# Replacements in a nanobody against UPF0434 protein COR54_18745

The target was the bacterial UPF0434 protein COR54_18745.

Target sequence: MTIDAELLKILACPESKKPLAYFREEGFLFCPDSRLKYPVKDGVPVLIVEEAERLDEASASTLEKRARESGLL

Starting nanobody, numbered sequentially along the chain: QVQLQESGGGLVQAGGSLRLSCAASGSISSFIQPGWYRQAPGKQREFVAISFDERDYFAGSVKGRFTISRDNAKNTVYLQMNSLEPEDTAVYYCNVRVRKRFYWGQGTQVTVSA

Co-folded model of the target and the binder:
Amino acid sequence: MTIDAELLKILACPESKKPLAYFREEGFLFCPDSRLKYPVKDGVPVLIVEEAERLDEASASTLEKRARESGLL
Amino acid sequence: QVQLQESGGGLVQAGGSLRLSCAASGSISSFIQPGWYRQAPGKQREFVAISFDERDYFAGSVKGRFTISRDNAKNTVYLQMNSLEPEDTAVYYCNVRVRKRFYWGQGTQVTVSA
């Protein structure tokens, strides 16, 4: 189950307050500013910083490039 | 284990109001990211409202008419539904996250007559 499209349009990163990129096939939301990945489970985003995966700079940069190339940012 | 019980549904005239409640049983410290979803007959479950980190998000079709709130002392999440329309007719489900797990209620029927 994927995240609701209307919800996706309005979500923001709870830490940075910036927009999120949705990697639909991989099932997560990504914030380049905070370098956090938030899981999406059963179409529900898990927007809890303490449960999110924080990426190192290199991994976050790679993911940001993927997001831009795919039109997710 | 956490179990959720929704209540407050029923039949209401268009233009009316209802307040849904979602009470959690079991040992919990607080609700994290409470939300409401609904499913009309023959349709997929859709987002209605979600609350996290001092922000509330609403589906466009209900924005300005619905509000979400919580009472952590009572382990209860609420959905206040005002200016109800026949299109709001659905089974409403609450959803909360507790200790890295999502829990869903069994649903409460809301029927809005013209």
């Amino acid at each position: 189950m994927t995240i609701d499209a209307e919800l996706l349009k309005i979500l923001a990163c709870p830490e940075s307050k910036k927009p999120l990129a949705y990697f639909r096939e991989e099932g997560f939301l990504f914030c380049p500013d905070s370098r956090l990945k938030y899981p999406v489970k059963d179409g529900v985003p898990v927007l809890i910083v303490e449960e999110a995966e924080r990426l190192d700079e290199a991994s976050a940069s790679t993911l940001e490039k993927r997001a831009r190339e795919s039109g997710l940012l | 284990q956490v179990q959720l019980q929704e209540s407050g549904g029923g039949l209401v005239q268009a233009g009316g109001s209802l307040r849904l409640s979602c009470a959690a049983s079991g040992s919990i410290s607080s609700f994290i990211q409470p939300g409401w979803y609904r499913q009309a007959p023959g349709k997929q479950r859709e987002f209605v409202a979600i609350s996290f980190d001092e922000r509330d998000y609403f589906a466009g079709s209900v924005k300005g008419r619905f509000t979400i709130s919580r009472d952590n002392a009572k382990n209860t999440v609420y959905l206040q539904m005002n200016s109800l329309e026949p299109e709001d007719t659905a089974v409403y489900y609450c959803n909360v996250r507790v200790r890295k797990r999502f829990y869903w209620g069994q649903g409460t029927q809301v029927t809005v007559s013209a």

All structures and effects described here are computed predictions, unverified by measurement.

## p.Phe52Trp/p.Arg97Ile

The first mutant, p.Phe52Trp/p.Arg97Ile, was predicted to leave affinity about unchanged. In CDR2, Trp52 kept the phenylalanine's contacts with target Pro14 and Leu47 and added Ala12. In CDR3, Ile97 still lay against target Val46 and Ile48, but lost both the arginine's salt bridge to Glu51 and its unfavorable proximity to Lys41. Gains and losses may have cancelled, and the starting design remained the parent.

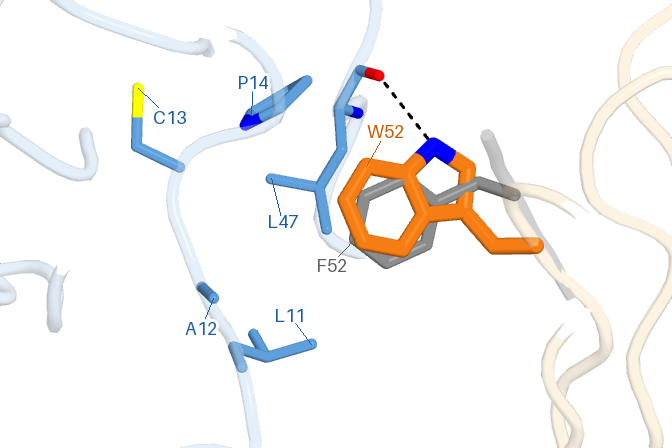
Replacement p.Phe52Trp near target Ala12, Pro14 and Leu47, with the old side chain gray, the new one orange and target residues blue. Each close-up shows one of several predicted models, with close polar atoms joined by dashes; a bond that most other predictions lack is treated as absent in the text.

## p.Arg97Tyr

Computed against the parent, p.Arg97Tyr was positive for binding. Arginine had paired with target Glu51 at the price of placing a positive charge beside Lys41. Tyrosine hydrogen-bonded to both while retaining the packing against Val46, Ile48 and Glu51, and binder Lys100 gained a backbone hydrogen bond to target Lys41. A neutral ring with a polar tip probably suited this hydrophobic patch bordered by opposite charges. The mutant became the parent.

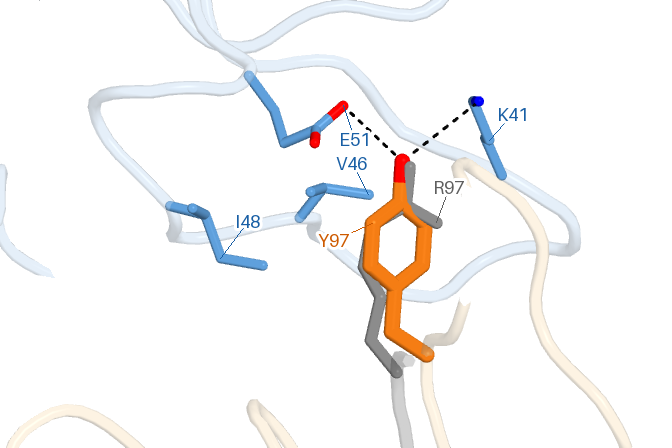
Replacement p.Arg97Tyr among target Lys41, Val46, Ile48 and Glu51.

## p.Gln33Leu

Following p.Gln33Leu, the target was expected to be bound less well than by the parent. The CDR1 glutamine had hydrogen-bonded to the backbone of target Pro45 and Leu47. Leucine, which has no polar side-chain atoms, offered only packing against Val46, apparently a poor exchange. Gln33 was retained.

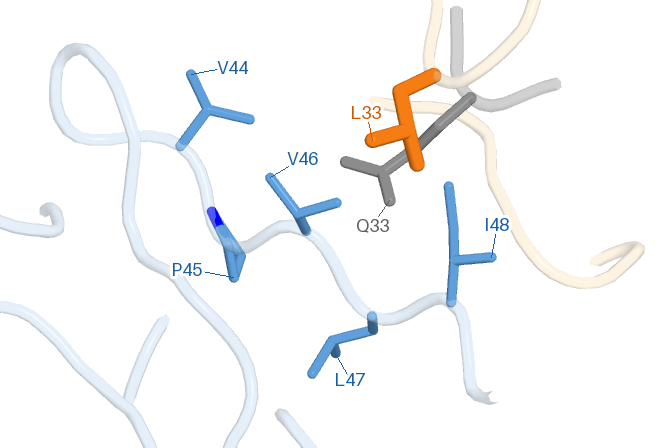
Replacement p.Gln33Leu beside target Pro45, Val46 and Leu47.

## p.Phe58Tyr

For the p.Phe58Tyr mutant, predicted affinity held steady. Either ring at this CDR2 position only grazed target Ile10, and the added hydroxyl found no partner on the target. The parent was kept.

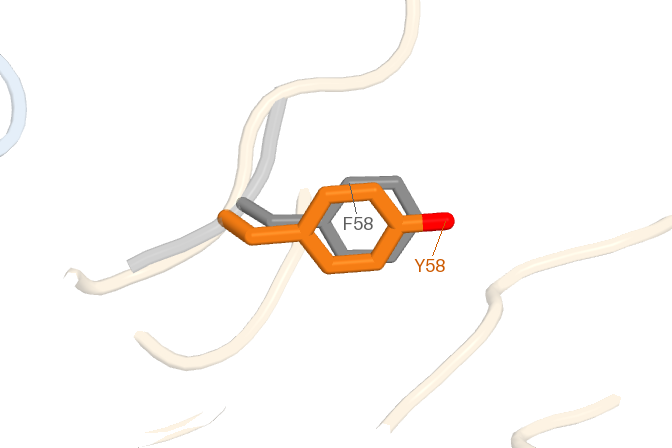
Replacement p.Phe58Tyr, with no target residue near enough to be drawn.

## p.Tyr97Leu

The p.Tyr97Leu mutant registered a possible loss of affinity in the model. Leucine kept only target Ile48, giving up the tyrosine's hydrogen bonds to Lys41 and Glu51 and its packing against Val46 and Glu51. The backbone bond from binder Lys100 to target Lys41 also disappeared. Hydrophobicity alone seemed unable to match tyrosine, which stayed.

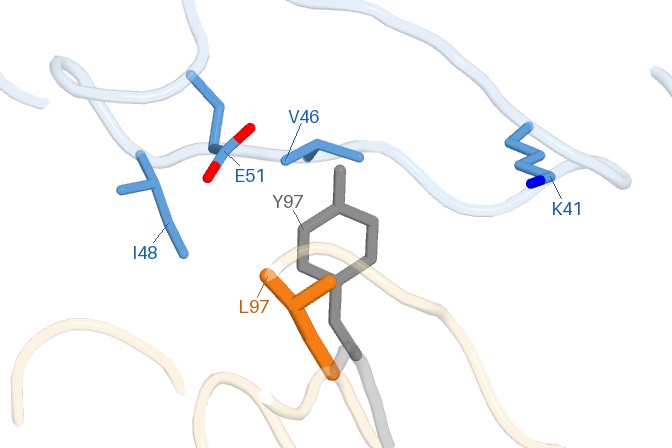
Replacement p.Tyr97Leu among target Lys41, Val46, Ile48 and Glu51.

## p.Ile32Leu/p.Tyr57Phe

The computed outcome of p.Ile32Leu/p.Tyr57Phe was an improvement over the parent. Leu32 in CDR1 rested on target Ile48, as isoleucine had. Phe57 in CDR2 kept target Ile10 but lost the tyrosine's contact with Leu11. The gains lay elsewhere: binder Lys100 formed a salt bridge with target Glu51, and framework Trp104 packed against and hydrogen-bonded to target Asp42. The local contacts did not explain the benefit, and neither replacement could be credited alone. Both were carried into the new parent.

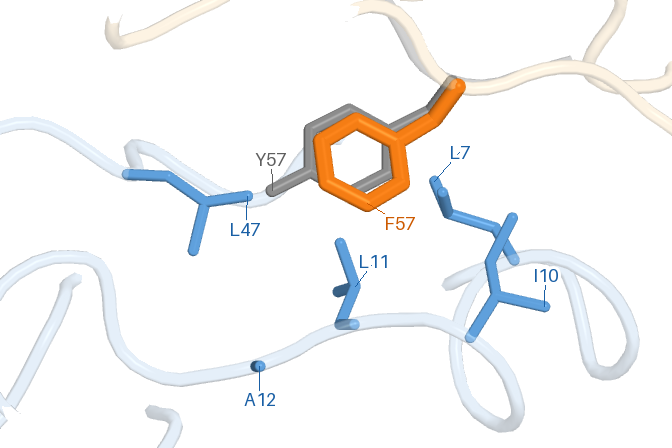
Replacement p.Tyr57Phe near target Leu7, Ile10, Leu11 and Leu47.

## p.Gln33Asn

With p.Gln33Asn, the target was predicted to be bound far more weakly than by the parent. Asparagine, shorter by a methylene, kept the hydrogen bond to the backbone of target Pro45 but not to Leu47. Binder Phe47 and Ile50 also lost contacts with target Asp4, Leu7 and Ile10. Together with the leucine mutant, this suggested that the site needed both an amide and the reach of glutamine. The replacement was discarded.

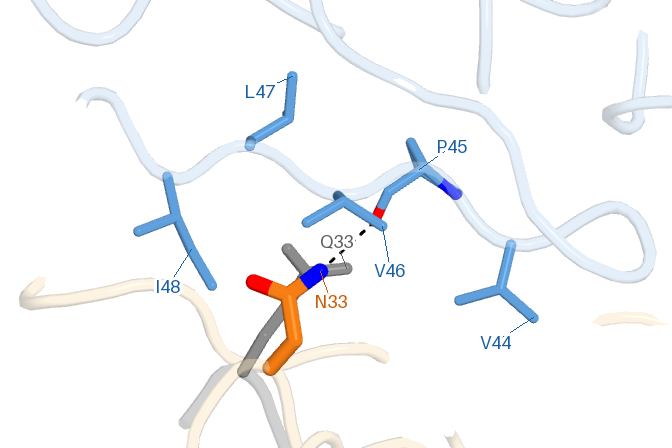
Replacement p.Gln33Asn beside target Pro45, Val46 and Leu47.

## p.Lys100Tyr

Predicted affinity declined for the p.Lys100Tyr mutant. This CDR3 position kept its backbone hydrogen bond to target Lys41, but the salt bridge to Glu51 gave way to simple packing, and binder Trp104 no longer packed against target Asp42. Loss of the charge pair was the likely cause, and Lys100 was retained.

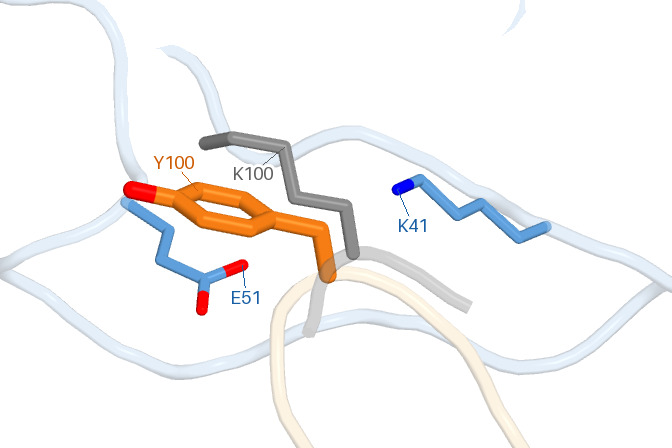
Replacement p.Lys100Tyr beside target Lys41 and Glu51.

## p.Leu32Val

The model indicated a large loss of affinity for p.Leu32Val. Valine still touched target Ile48, and the only contact lost was the packing of binder Trp104 against target Asp42. The shorter side chain may have fitted Ile48 less snugly, but the contacts did not account for so large an effect. Leu32 stayed.

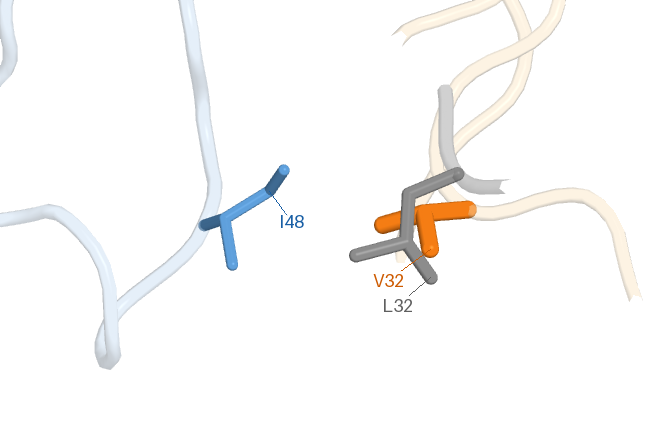
Replacement p.Leu32Val next to target Ile48.

## p.Lys100Thr/p.Phe102Gly

Computed against the parent, p.Lys100Thr/p.Phe102Gly was strongly negative for binding. Thr100 touched target Glu51 but made neither the salt bridge nor the backbone bond to Lys41. Also in CDR3, Phe102 had covered target Lys41, Val44 and Val46, whereas glycine made no stable contact. A charge pair and an aromatic surface were thus removed together, and their shares of the loss could not be separated. Neither replacement was kept.

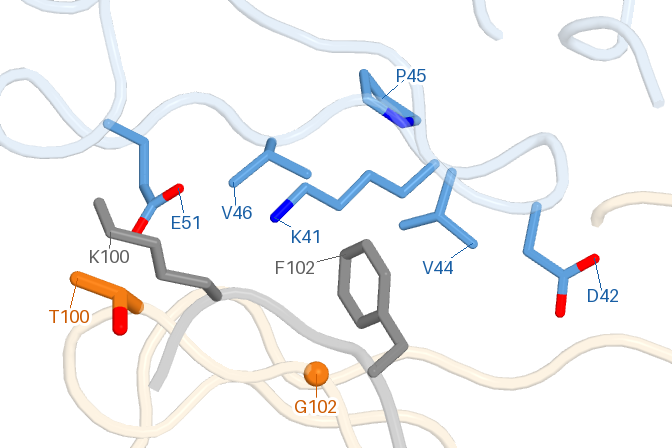
Replacements p.Lys100Thr/p.Phe102Gly near target Lys41, Val44, Val46 and Glu51.

## p.Tyr97Lys

After p.Tyr97Lys, the target was expected to be held much less tightly than by the parent. Lysine lay against target Val46 and Ile48 and formed a salt bridge with Glu51, but the tyrosine's hydrogen bonds were gone. Binder Lys100 meanwhile lost its own salt bridge to Glu51 and its backbone bond to target Lys41. The new charge appeared to have displaced an existing pairing without adding to it. Tyr97 was retained.

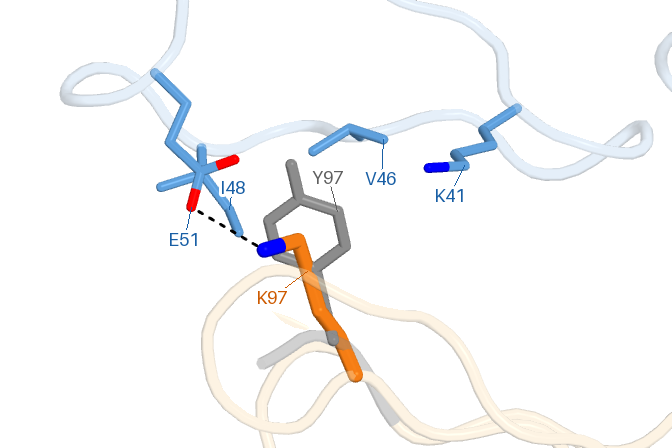
Replacement p.Tyr97Lys among target Lys41, Val46, Ile48 and Glu51.

## p.Arg101Leu

For the p.Arg101Leu mutant, modelled affinity fell. The CDR3 arginine had only brushed target Lys41, and leucine made no lasting contact. However, binder Trp104 lost its hydrogen bond and packing with target Asp42, which hinted at an indirect effect through the shape of the loop. The parent was kept.

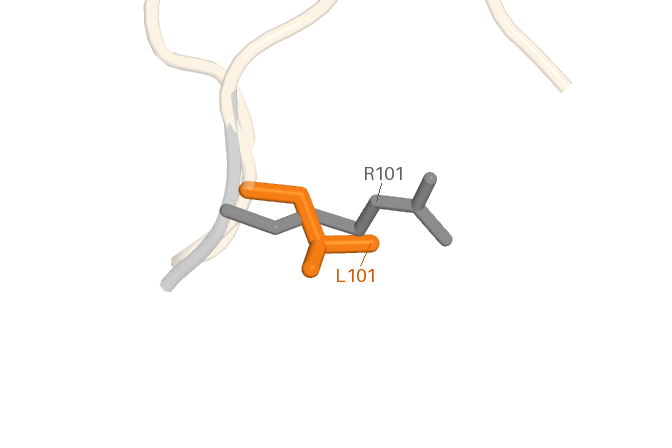
Replacement p.Arg101Leu, with no target residue close enough to be shown.

## p.Lys100Arg

The p.Lys100Arg mutant appeared neutral for predicted affinity. Arginine preserved both the salt bridge to target Glu51 and the backbone hydrogen bond to Lys41. In contrast to tyrosine, either long cationic side chain seemed to serve here, and Lys100 remained in the parent.

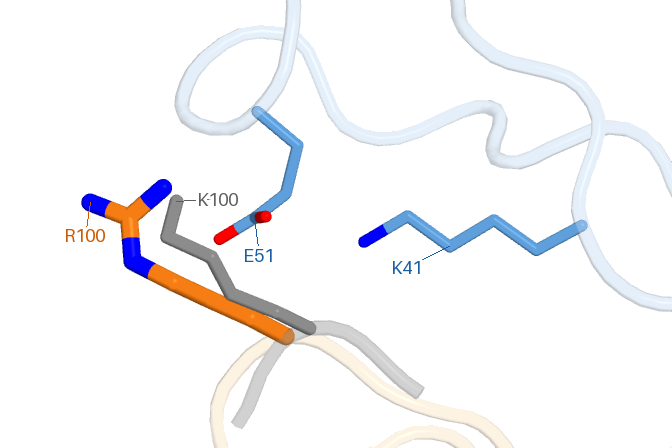
Replacement p.Lys100Arg beside target Lys41 and Glu51.

## p.Tyr97Ser

The computed effect of p.Tyr97Ser on binding was negative relative to the parent. Serine scarcely reached target Val46 and Ile48 and made no hydrogen bond to Lys41 or Glu51. A few contacts appeared elsewhere, while binder Phe47 and Ile50 lost some with target Asp4, Leu7 and Ile10. The hydroxyl was probably useful only with a ring to carry it to its partners. Tyr97 stayed.

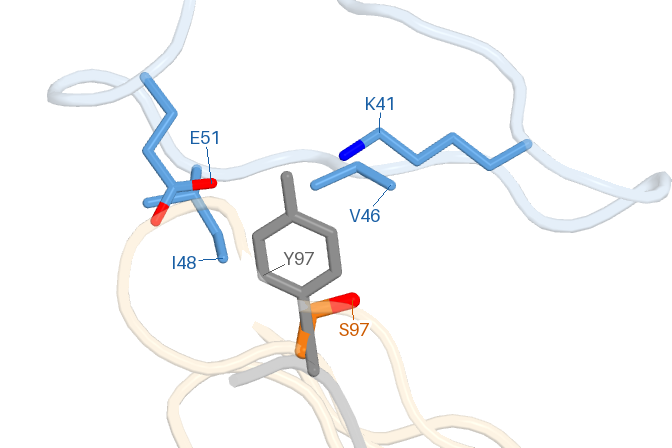
Replacement p.Tyr97Ser among target Lys41, Val46, Ile48 and Glu51.

## p.Arg55Lys

Following p.Arg55Lys, the target was predicted to be bound about as well as by the parent. Both residues placed a positive charge in CDR2 close to target Lys17, so any repulsion presumably persisted. The replacement was not adopted.

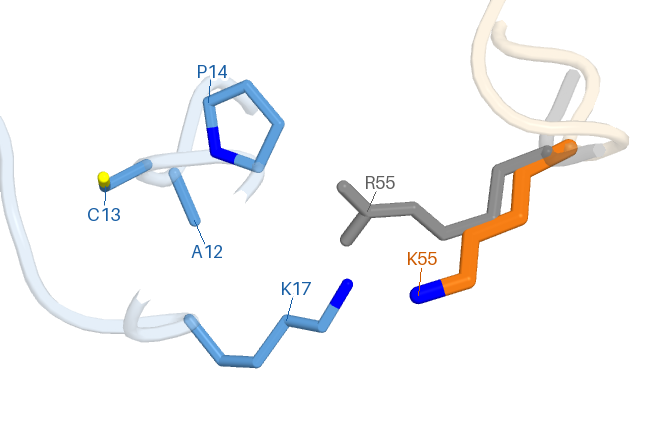
Replacement p.Arg55Lys near target Pro14 and Lys17.

## p.Phe52Thr

For the p.Phe52Thr mutant, predicted affinity improved. Threonine kept the phenylalanine's contact with target Leu47 and gave up Pro14, which binder Glu54 now met instead. Binder Phe57 gained packing against target Leu11 and Leu47. Near target Lys17, the salt bridge from binder Asp53 was lost, but so was the like-charge approach of binder Arg55. The smaller residue may have let CDR2 settle differently, bringing Phe57 further onto the hydrophobic surface. The replacement was kept.

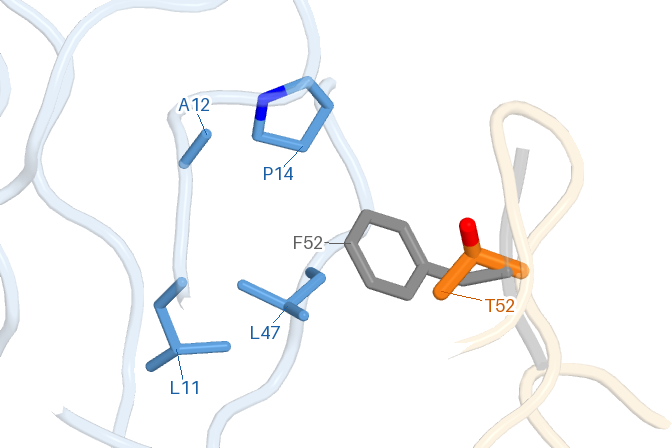
Replacement p.Phe52Thr near target Leu11, Pro14 and Leu47.

## The resulting design and the target's preferences

The best design overall was p.Ile32Leu/p.Phe52Thr/p.Tyr57Phe/p.Arg97Tyr. It was predicted to bind far better than the starting nanobody, and its interface was modelled with confidence.

Final sequence: QVQLQESGGGLVQAGGSLRLSCAASGSISSFLQPGWYRQAPGKQREFVAISTDERDFFAGSVKGRFTISRDNAKNTVYLQMNSLEPEDTAVYYCNVYVRKRFYWGQGTQVTVSA

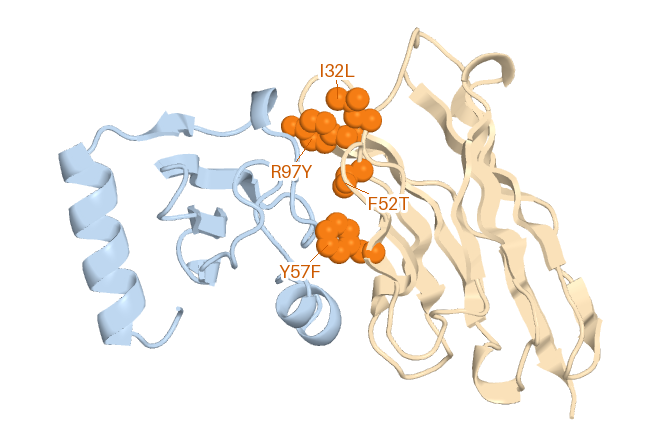
The final complex, with the target pale blue, the binder pale orange and the side chains that differ from the start as orange spheres.

Along the target loop from Lys41 to Ile48, the predictions favored hydrophobic cover combined with well-placed polar groups. Glutamine at binder position 33 reached the backbone of target Pro45 and Leu47. Tyrosine at 97 covered target Val46 and Ile48 while bonding to Lys41 and Glu51, and lysine or arginine at 100 paired with Glu51. Leucine at 32 met target Ile48. Binder Tyr37, Phe102 and Trp104 gathered around target Val44, although none was tested alone.

On the target's hydrophobic surface of Leu7, Ile10, Leu11 and Leu47, the favored arrangement had binder Phe47, Ile50 and Phe57 supplying the packing, with a small threonine in place of phenylalanine at 52. Conservative exchanges at the peripheral binder positions 55 and 58 made little predicted difference.

The predictions argued against a shorter or nonpolar side chain at binder position 33, valine at 32, and a cationic, aliphatic or small residue in place of Tyr97. They also disfavored removing the positive charge at 100, and putting leucine at 101 even though that position hardly touched the target.